# Designing a minibinder against GTP cyclohydrolase 1

A leucine at the start of a helix marks this site on GTP cyclohydrolase 1 from Actinomycetota. Beside it lie the edge of a strand and several loops bearing hydrophobic side chains. The starting binder, an 88-residue helical miniprotein, meets this surface with its second helix, its third helix and the loop between them. All structures and changes in binding described here come from computation, and none has been measured.

Target sequence: MSVDVERVQAAVRELLLAIGEDPDRDGLIDTPARVARSYAEIFSGLDEDPGEHLEKVFDVGHQEMVLVRDIPVYSMCEHHLLPFHGVAHVGYIPGADGRVTGLSKLARLVEGYAHRPQVQERLTTQVAEAIYERLGATGVIVVVEAEHLCMSMRGVRKPGSRTVTSAVRGTMHDPATRAEAMSLVR

Starting binder: GRYEEQIRRLPGMSKEELEDVLEIFIIKAAAALGTAIDPREVAAQNTKASMQAYILRLLRGFEGDPELYAEMLNFAFKVIDAIEERSR

Predicted complex (target, then binder):
């Protein structure tokens, strides 16, 4: 059990008091409970190994590159606990055994790592490593494009900016192969 | 044909197994054509008719080989039918 809903609720009430609000006012009376329930979902990845979603595989005869684009990413930046959100693009070349995984399993893999306090670069790397190691892919590329609300809402306030991170493994270190994958996802 | 063994196995599969079969079919077809899949587009196909329309769009690149195209379409539509039967 990773998220203690009662402790989160108490902490959110204290946070409201600390910022100078009245947690008993009409608009905030239920906010601690709502935040606590939402955090159980938002941080559900802390209590799992997302790579386990890749255990169910199919042996296909093809070695062609598999490309999946626009996988939703919603995560929390560990620096300020403010969201970052965007998409992940995944490309992999099946290994010699020809293993592929389903679209829903890839989405759950990404979601599992995203549902943690995160750094975008680490999220990108964790997804790529899981595909490379657990699925046994010959090459992997993962690209995450996301807007960080800490950049949009505070500090320099650059709304609309996107951060792009990538991780490559195996044959995706070859520039021509990587360029082909990138051209097909956009 | 190319899918005869797989078609014979469909009656014994659960809904979840059939959904996996359809997903892998989509992945293999897209990979053979060199096209990327948007999983949100696939997930949005909530009816038999919408999934059939999606499959027609997906397989358009195979129309140059009419026998393969017909076999792929027949297989995908049989899987979709089987999923709908399990949904009652």

Each round mutates the binder and compares the result with the working design, the best one so far.

## The second helix and the connecting loop

Round 1 combines Ile24 to Ser, Ala36 to Gln and Ile37 to Leu, and predicted binding is greatly reduced. In the starting design, Ile24 rests against the target's Phe58, Val100 and Thr101, and Ala36 against its Leu67, Arg69 and Val185. Ile37 forms backbone hydrogen bonds with target Leu67 and Arg69 while touching Leu103, the central leucine. The variant has no reliable modelled pose. Serine plausibly gives up hydrophobic contact, but no single mutation can be blamed.

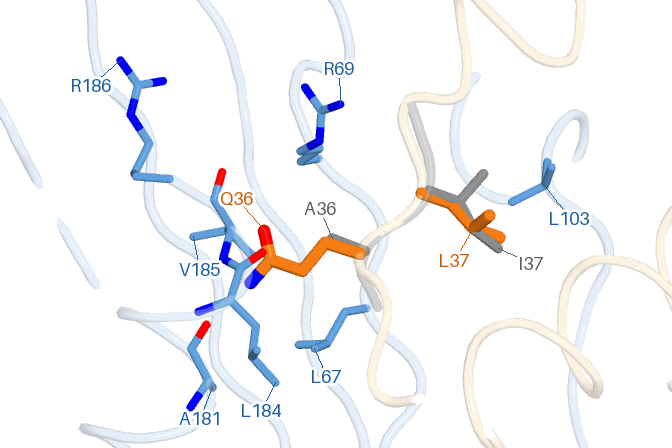
Ala36 to Gln and Ile37 to Leu are laid onto the earlier pose near target Leu67, Arg69 and Leu103, with old side chains in gray, new ones in orange and target residues in blue. Only one of the repeated predictions is pictured each time, with dashes for its possible hydrogen bonds; the text follows the consensus of the predictions, so the two can differ.

Round 2 makes Asp20 to Arg, Glu23 to Leu and Ile27 to Leu, giving a much poorer predicted binder. Asp20 starts with a salt bridge to target Lys56, Glu23 with hydrogen bonds to target Leu103 and Ser104, and Ile27 with contacts to target Val66, Gly102 and Leu103. The variant cannot be placed with confidence. Reversing a charge and removing a hydrogen-bonding side chain could both be costly, though the effects are not separated.

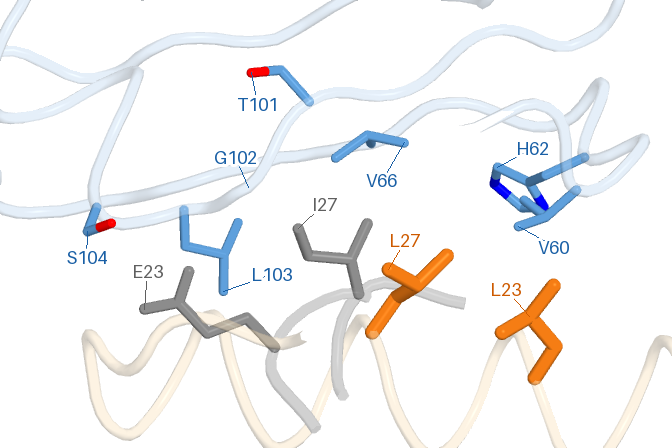
Ile27 to Leu and Glu23 to Leu are shown near target Val66, Gly102, Leu103 and Ser104.

## Position 36 against the target strand

In round 3, Ala36 to Ile alone is predicted to destabilize the complex severely. Alanine's methyl group sits against target Leu67, Arg69 and Val185, right beside the binder's backbone pairing with the strand. No dependable pose emerges with isoleucine, whose branched side chain may need more room than this spot offers.

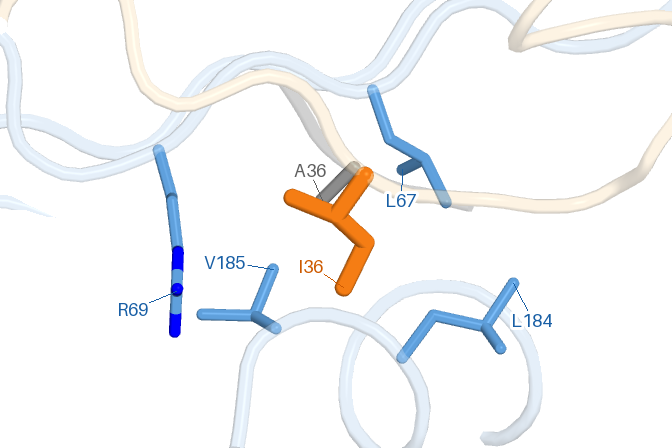
Ala36 to Ile is shown with target Leu67, Arg69, Leu184 and Val185.

Round 4 tries Ala36 to Asn, and predicted binding falls sharply. Asparagine is polar and could in principle hydrogen bond with target Arg69, yet the model finds no convincing arrangement to replace alanine's contacts.

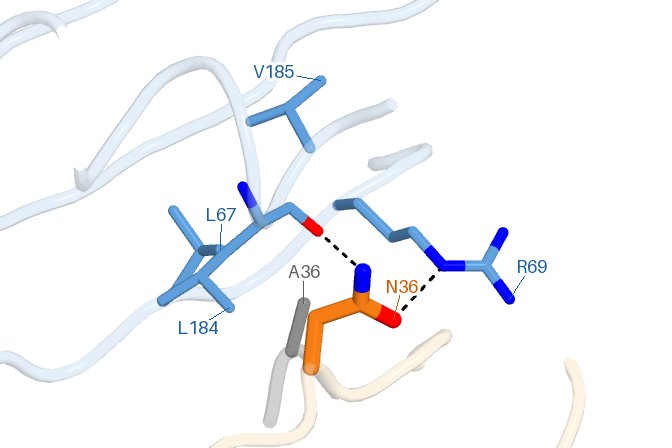
Ala36 to Asn is shown with target Leu67, Arg69, Leu184 and Val185.

With Ala36 to Tyr, round 5 yields a far poorer predicted binder, again without a trustworthy pose. Aliphatic, polar and aromatic replacements share one feature: all are larger than alanine. The simplest inference is that extra bulk interferes with the close approach of the loop to the target strand.

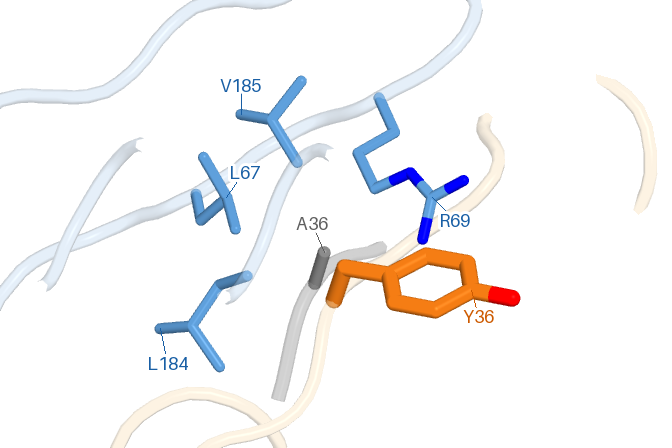
Ala36 to Tyr is shown with target Leu67, Arg69, Leu184 and Val185.

## The hydrophobic patch and the strand edge

Round 6 brings together Ile24 to Arg, Ile37 to Lys and Asp38 to Glu, and predicted binding is much reduced. The two isoleucines ordinarily cover target Phe58, Val100 and Leu103, while Asp38 forms a salt bridge with target Arg69. The variant's placement is uncertain. Putting charges against hydrophobic surfaces is a likely cost, although the longer acid at position 38 may also contribute. The starting sequence remains the working design.

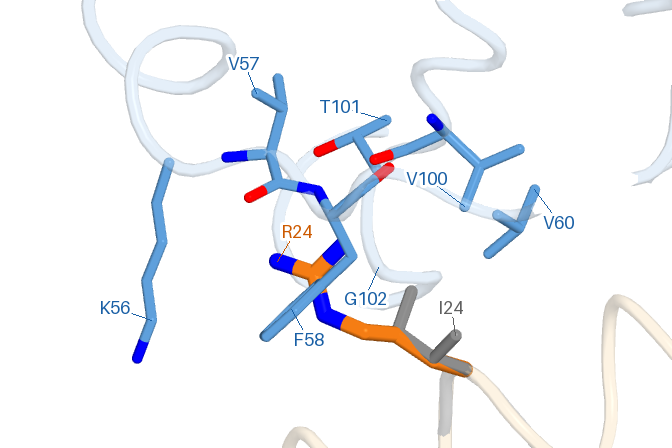
Ile24 to Arg is laid onto the earlier pose near target Phe58, Val60, Val100 and Thr101.

In round 7, Arg40 to Gln produces a better predicted binder. Arginine hydrogen bonds to the backbone of target Asp70 and leans on Pro72; glutamine keeps the proline contact without that bond. Elsewhere, the binder loses contacts with target Val100, Gly102 and Val185, so the contacts do not explain the gain. Gln40 joins the working design.

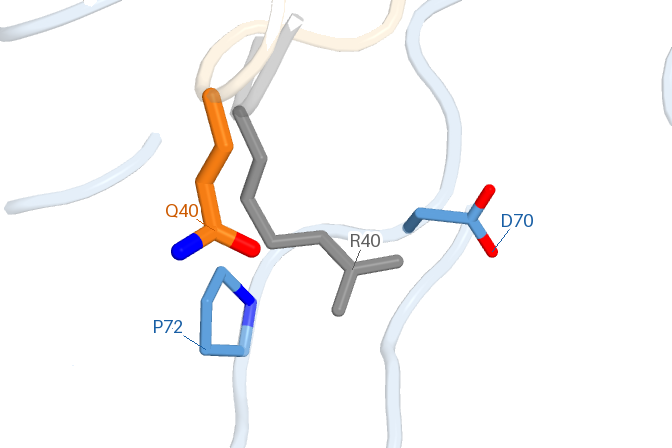
Arg40 to Gln is shown beside target Asp70 and Pro72.

## The middle of the second helix

Round 8 tests Ile27 to Leu by itself, and the mutation is predicted to destabilize the complex strongly. Leucine retains isoleucine's contacts with target Val66 and Leu103 and adds Gly102. Binder Glu16 and Asp20 gain salt bridges to target Lys105, and Glu23 gains a hydrogen bond to target Ser104, while binder Ala32 loses a backbone hydrogen bond to target Glu64. These shifts suggest that the helix settles differently, but they do not account for so large a drop.

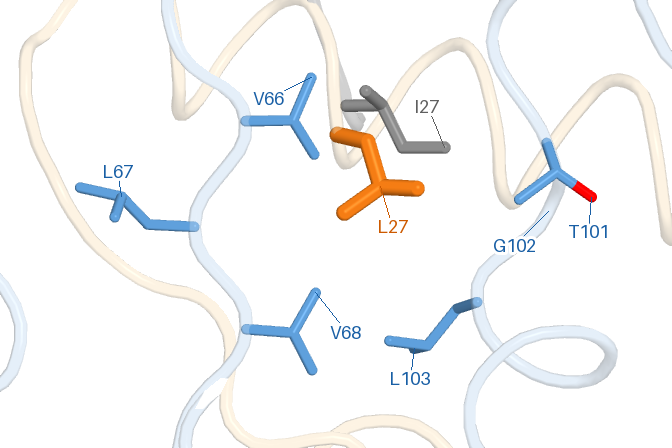
Ile27 to Leu is shown among target Val66, Gly102 and Leu103.

Lys28 to Leu, in round 9, reduces predicted binding. Both side chains lie against target Val60 and His62. Nearby, the binder regains contact with target Val100 and, through Ile27, with Gly102, while binder Glu23 loses touch with that glycine. Nothing here clearly explains the decline, and lysine stays.

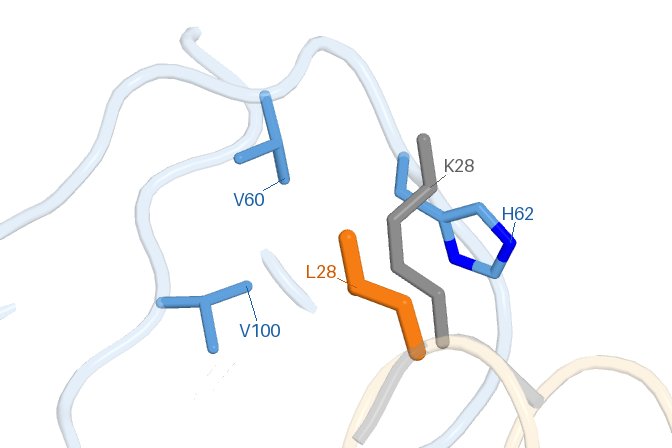
Lys28 to Leu is shown near target Val60, His62 and Val100.

## The start of the third helix

Round 10 changes Pro39 to Phe, which is predicted to stabilize the complex. Proline touches target Val68 and Ile71. Phenylalanine keeps both and reaches Pro72, Leu103 and Ala107, apparently filling a hydrophobic recess between the target's strand and helix. Unlike proline, it also has a backbone NH to donate, and a backbone hydrogen bond with target Arg69 appears. Both features plausibly help, even as binder Ala36 and Gln40 give up contacts with target Arg69 and Pro72, respectively. Phe39 is carried forward.

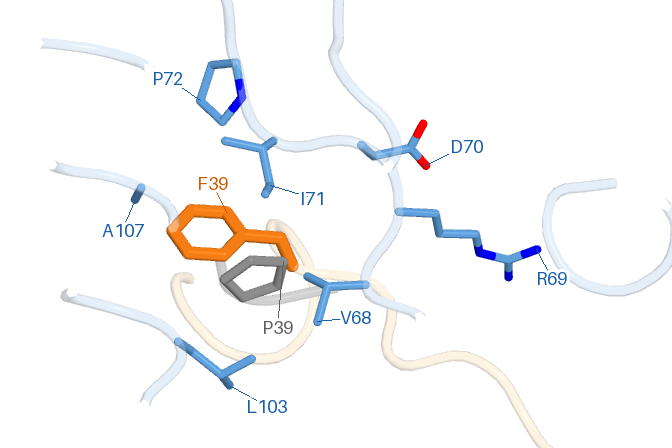
Pro39 to Phe is shown with target Val68, Arg69, Ile71, Pro72, Leu103 and Ala107.

## Along the second helix

In round 11, Glu17 to Arg leaves predicted binding essentially unchanged. Neither residue makes a lasting contact with the target, which probably explains why the charge reversal matters so little. The working design keeps glutamate.

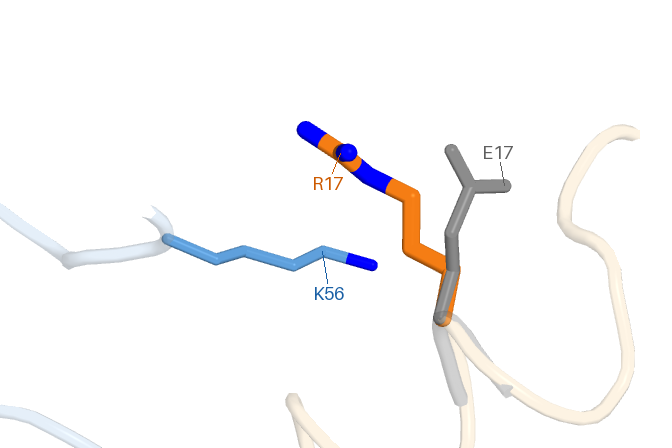
Glu17 to Arg is shown with target Lys56.

Round 12, Ile27 to Tyr, gives a poorer predicted binder. Isoleucine at this stage touches target Val66, Val100, Gly102 and Leu103, whereas tyrosine keeps only the two valines. Binder Ala36 also loses target Leu67. The large ring seems to fit badly here and may disturb the neighboring loop, so it is not adopted.

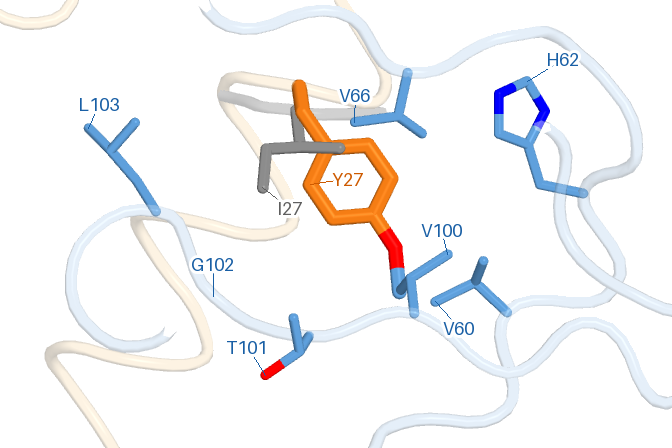
Ile27 to Tyr is shown near target Val66, Val100, Gly102 and Leu103.

Round 13 combines Ile27 to Leu, Lys28 to Leu and Ala32 to Arg, and predicted binding is improved. Leu27 keeps target Val66, Gly102 and Leu103 but releases Val100. Leu28 covers that valine along with Val60, which lysine now only grazes. Arg32 brushes target His62 and Glu64, where alanine has no stable contact. Binder Val21 and Ala31 also gain contacts with target Phe58 and Val66, respectively.

Each leucine reduces predicted binding when tried alone, but those rounds precede Phe39. The two may complement each other, benefit from the new background or depend on Arg32; this round cannot tell these apart. All three mutations enter the working design.

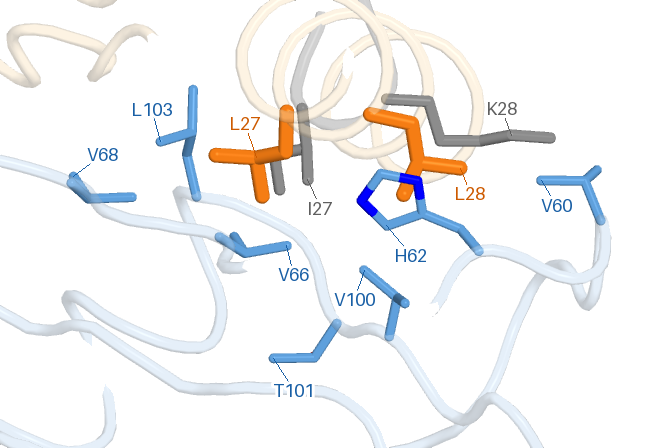
Ile27 to Leu and Lys28 to Leu are shown near target Val60, Val66, Val100 and Leu103.

## The first helix

Round 14 makes Glu4 to Ala, with no appreciable change in predicted binding. Neither side chain engages the target, consistent with a position outside the interface. Glu4 is retained.

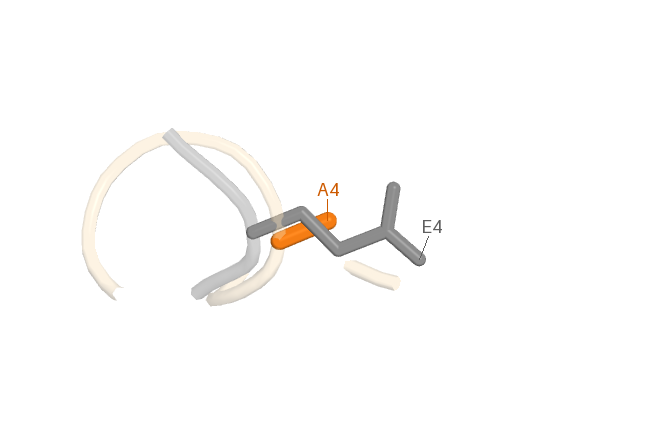
Glu4 to Ala is shown with no target residue close enough to be drawn.

After Gln6 to His in round 15, predicted binding stays about the same. Histidine reaches target Phe58, whereas glutamine has no persistent partner. The added contact brings no evident benefit, and the mutation is not kept.

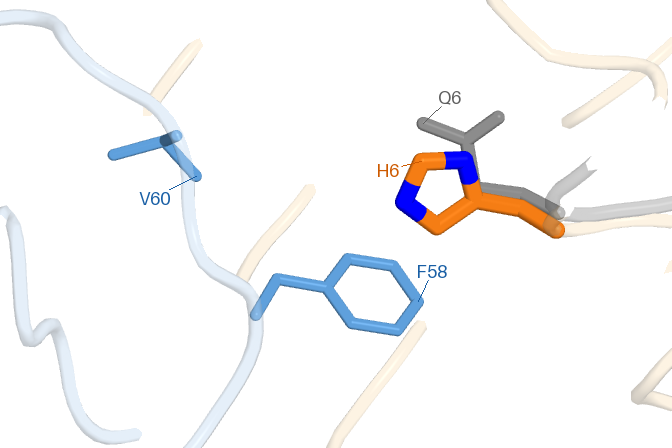
Gln6 to His is shown near target Phe58 and Val60.

## The resulting interface

The best design is that of round 13, carrying Ile27 to Leu, Lys28 to Leu, Ala32 to Arg, Pro39 to Phe and Arg40 to Gln. It is a far better predicted binder than the start, and its interface is modelled with confidence.

Final binder: GRYEEQIRRLPGMSKEELEDVLEIFILLAAARLGTAIDFQEVAAQNTKASMQAYILRLLRGFEGDPELYAEMLNFAFKVIDAIEERSR

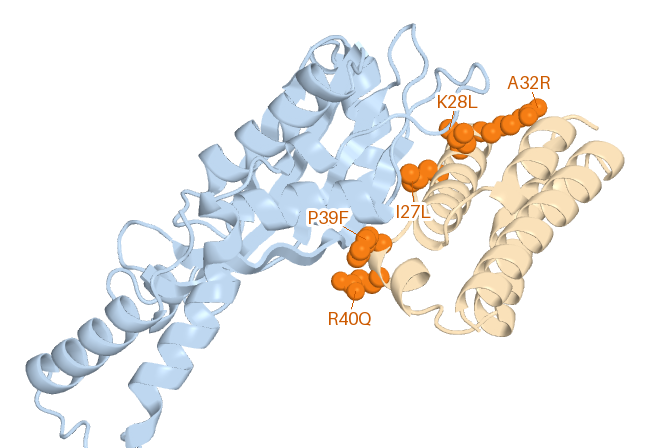
The final complex is shown with the target in pale blue, the binder in pale orange and the side chains that differ from the start as orange spheres.

## What the target wants

The predictions favor a hydrophobic cover over target Leu103, supplied by binder Leu27, Ile37, Phe39 and Val42. Position 39 suits an aromatic side chain that reaches between strand and helix, and its backbone joins that of Ile37 in pairing with the strand. Along the second helix, Val21, Ile24 and Leu28 cover the target's Phe58, Val60 and Val100. The leucines at 27 and 28 are supported only together, with Arg32 and Phe39 present.

Acidic residues border this core in the model. Binder Glu23 hydrogen bonds to target Leu103 and Ser104, while Glu16, Asp20 and Asp38 pair with target Arg108, Lys105 and Arg69, respectively, though their individual value is untested. At position 40, glutamine is favored over arginine.

The predictions argue against enlarging Ala36 and against tyrosine at 27. Less directly, since the evidence comes from combined mutations, they also discourage polar or charged replacements for Ile24 and Ile37 and removal of the acids at 20 and 23.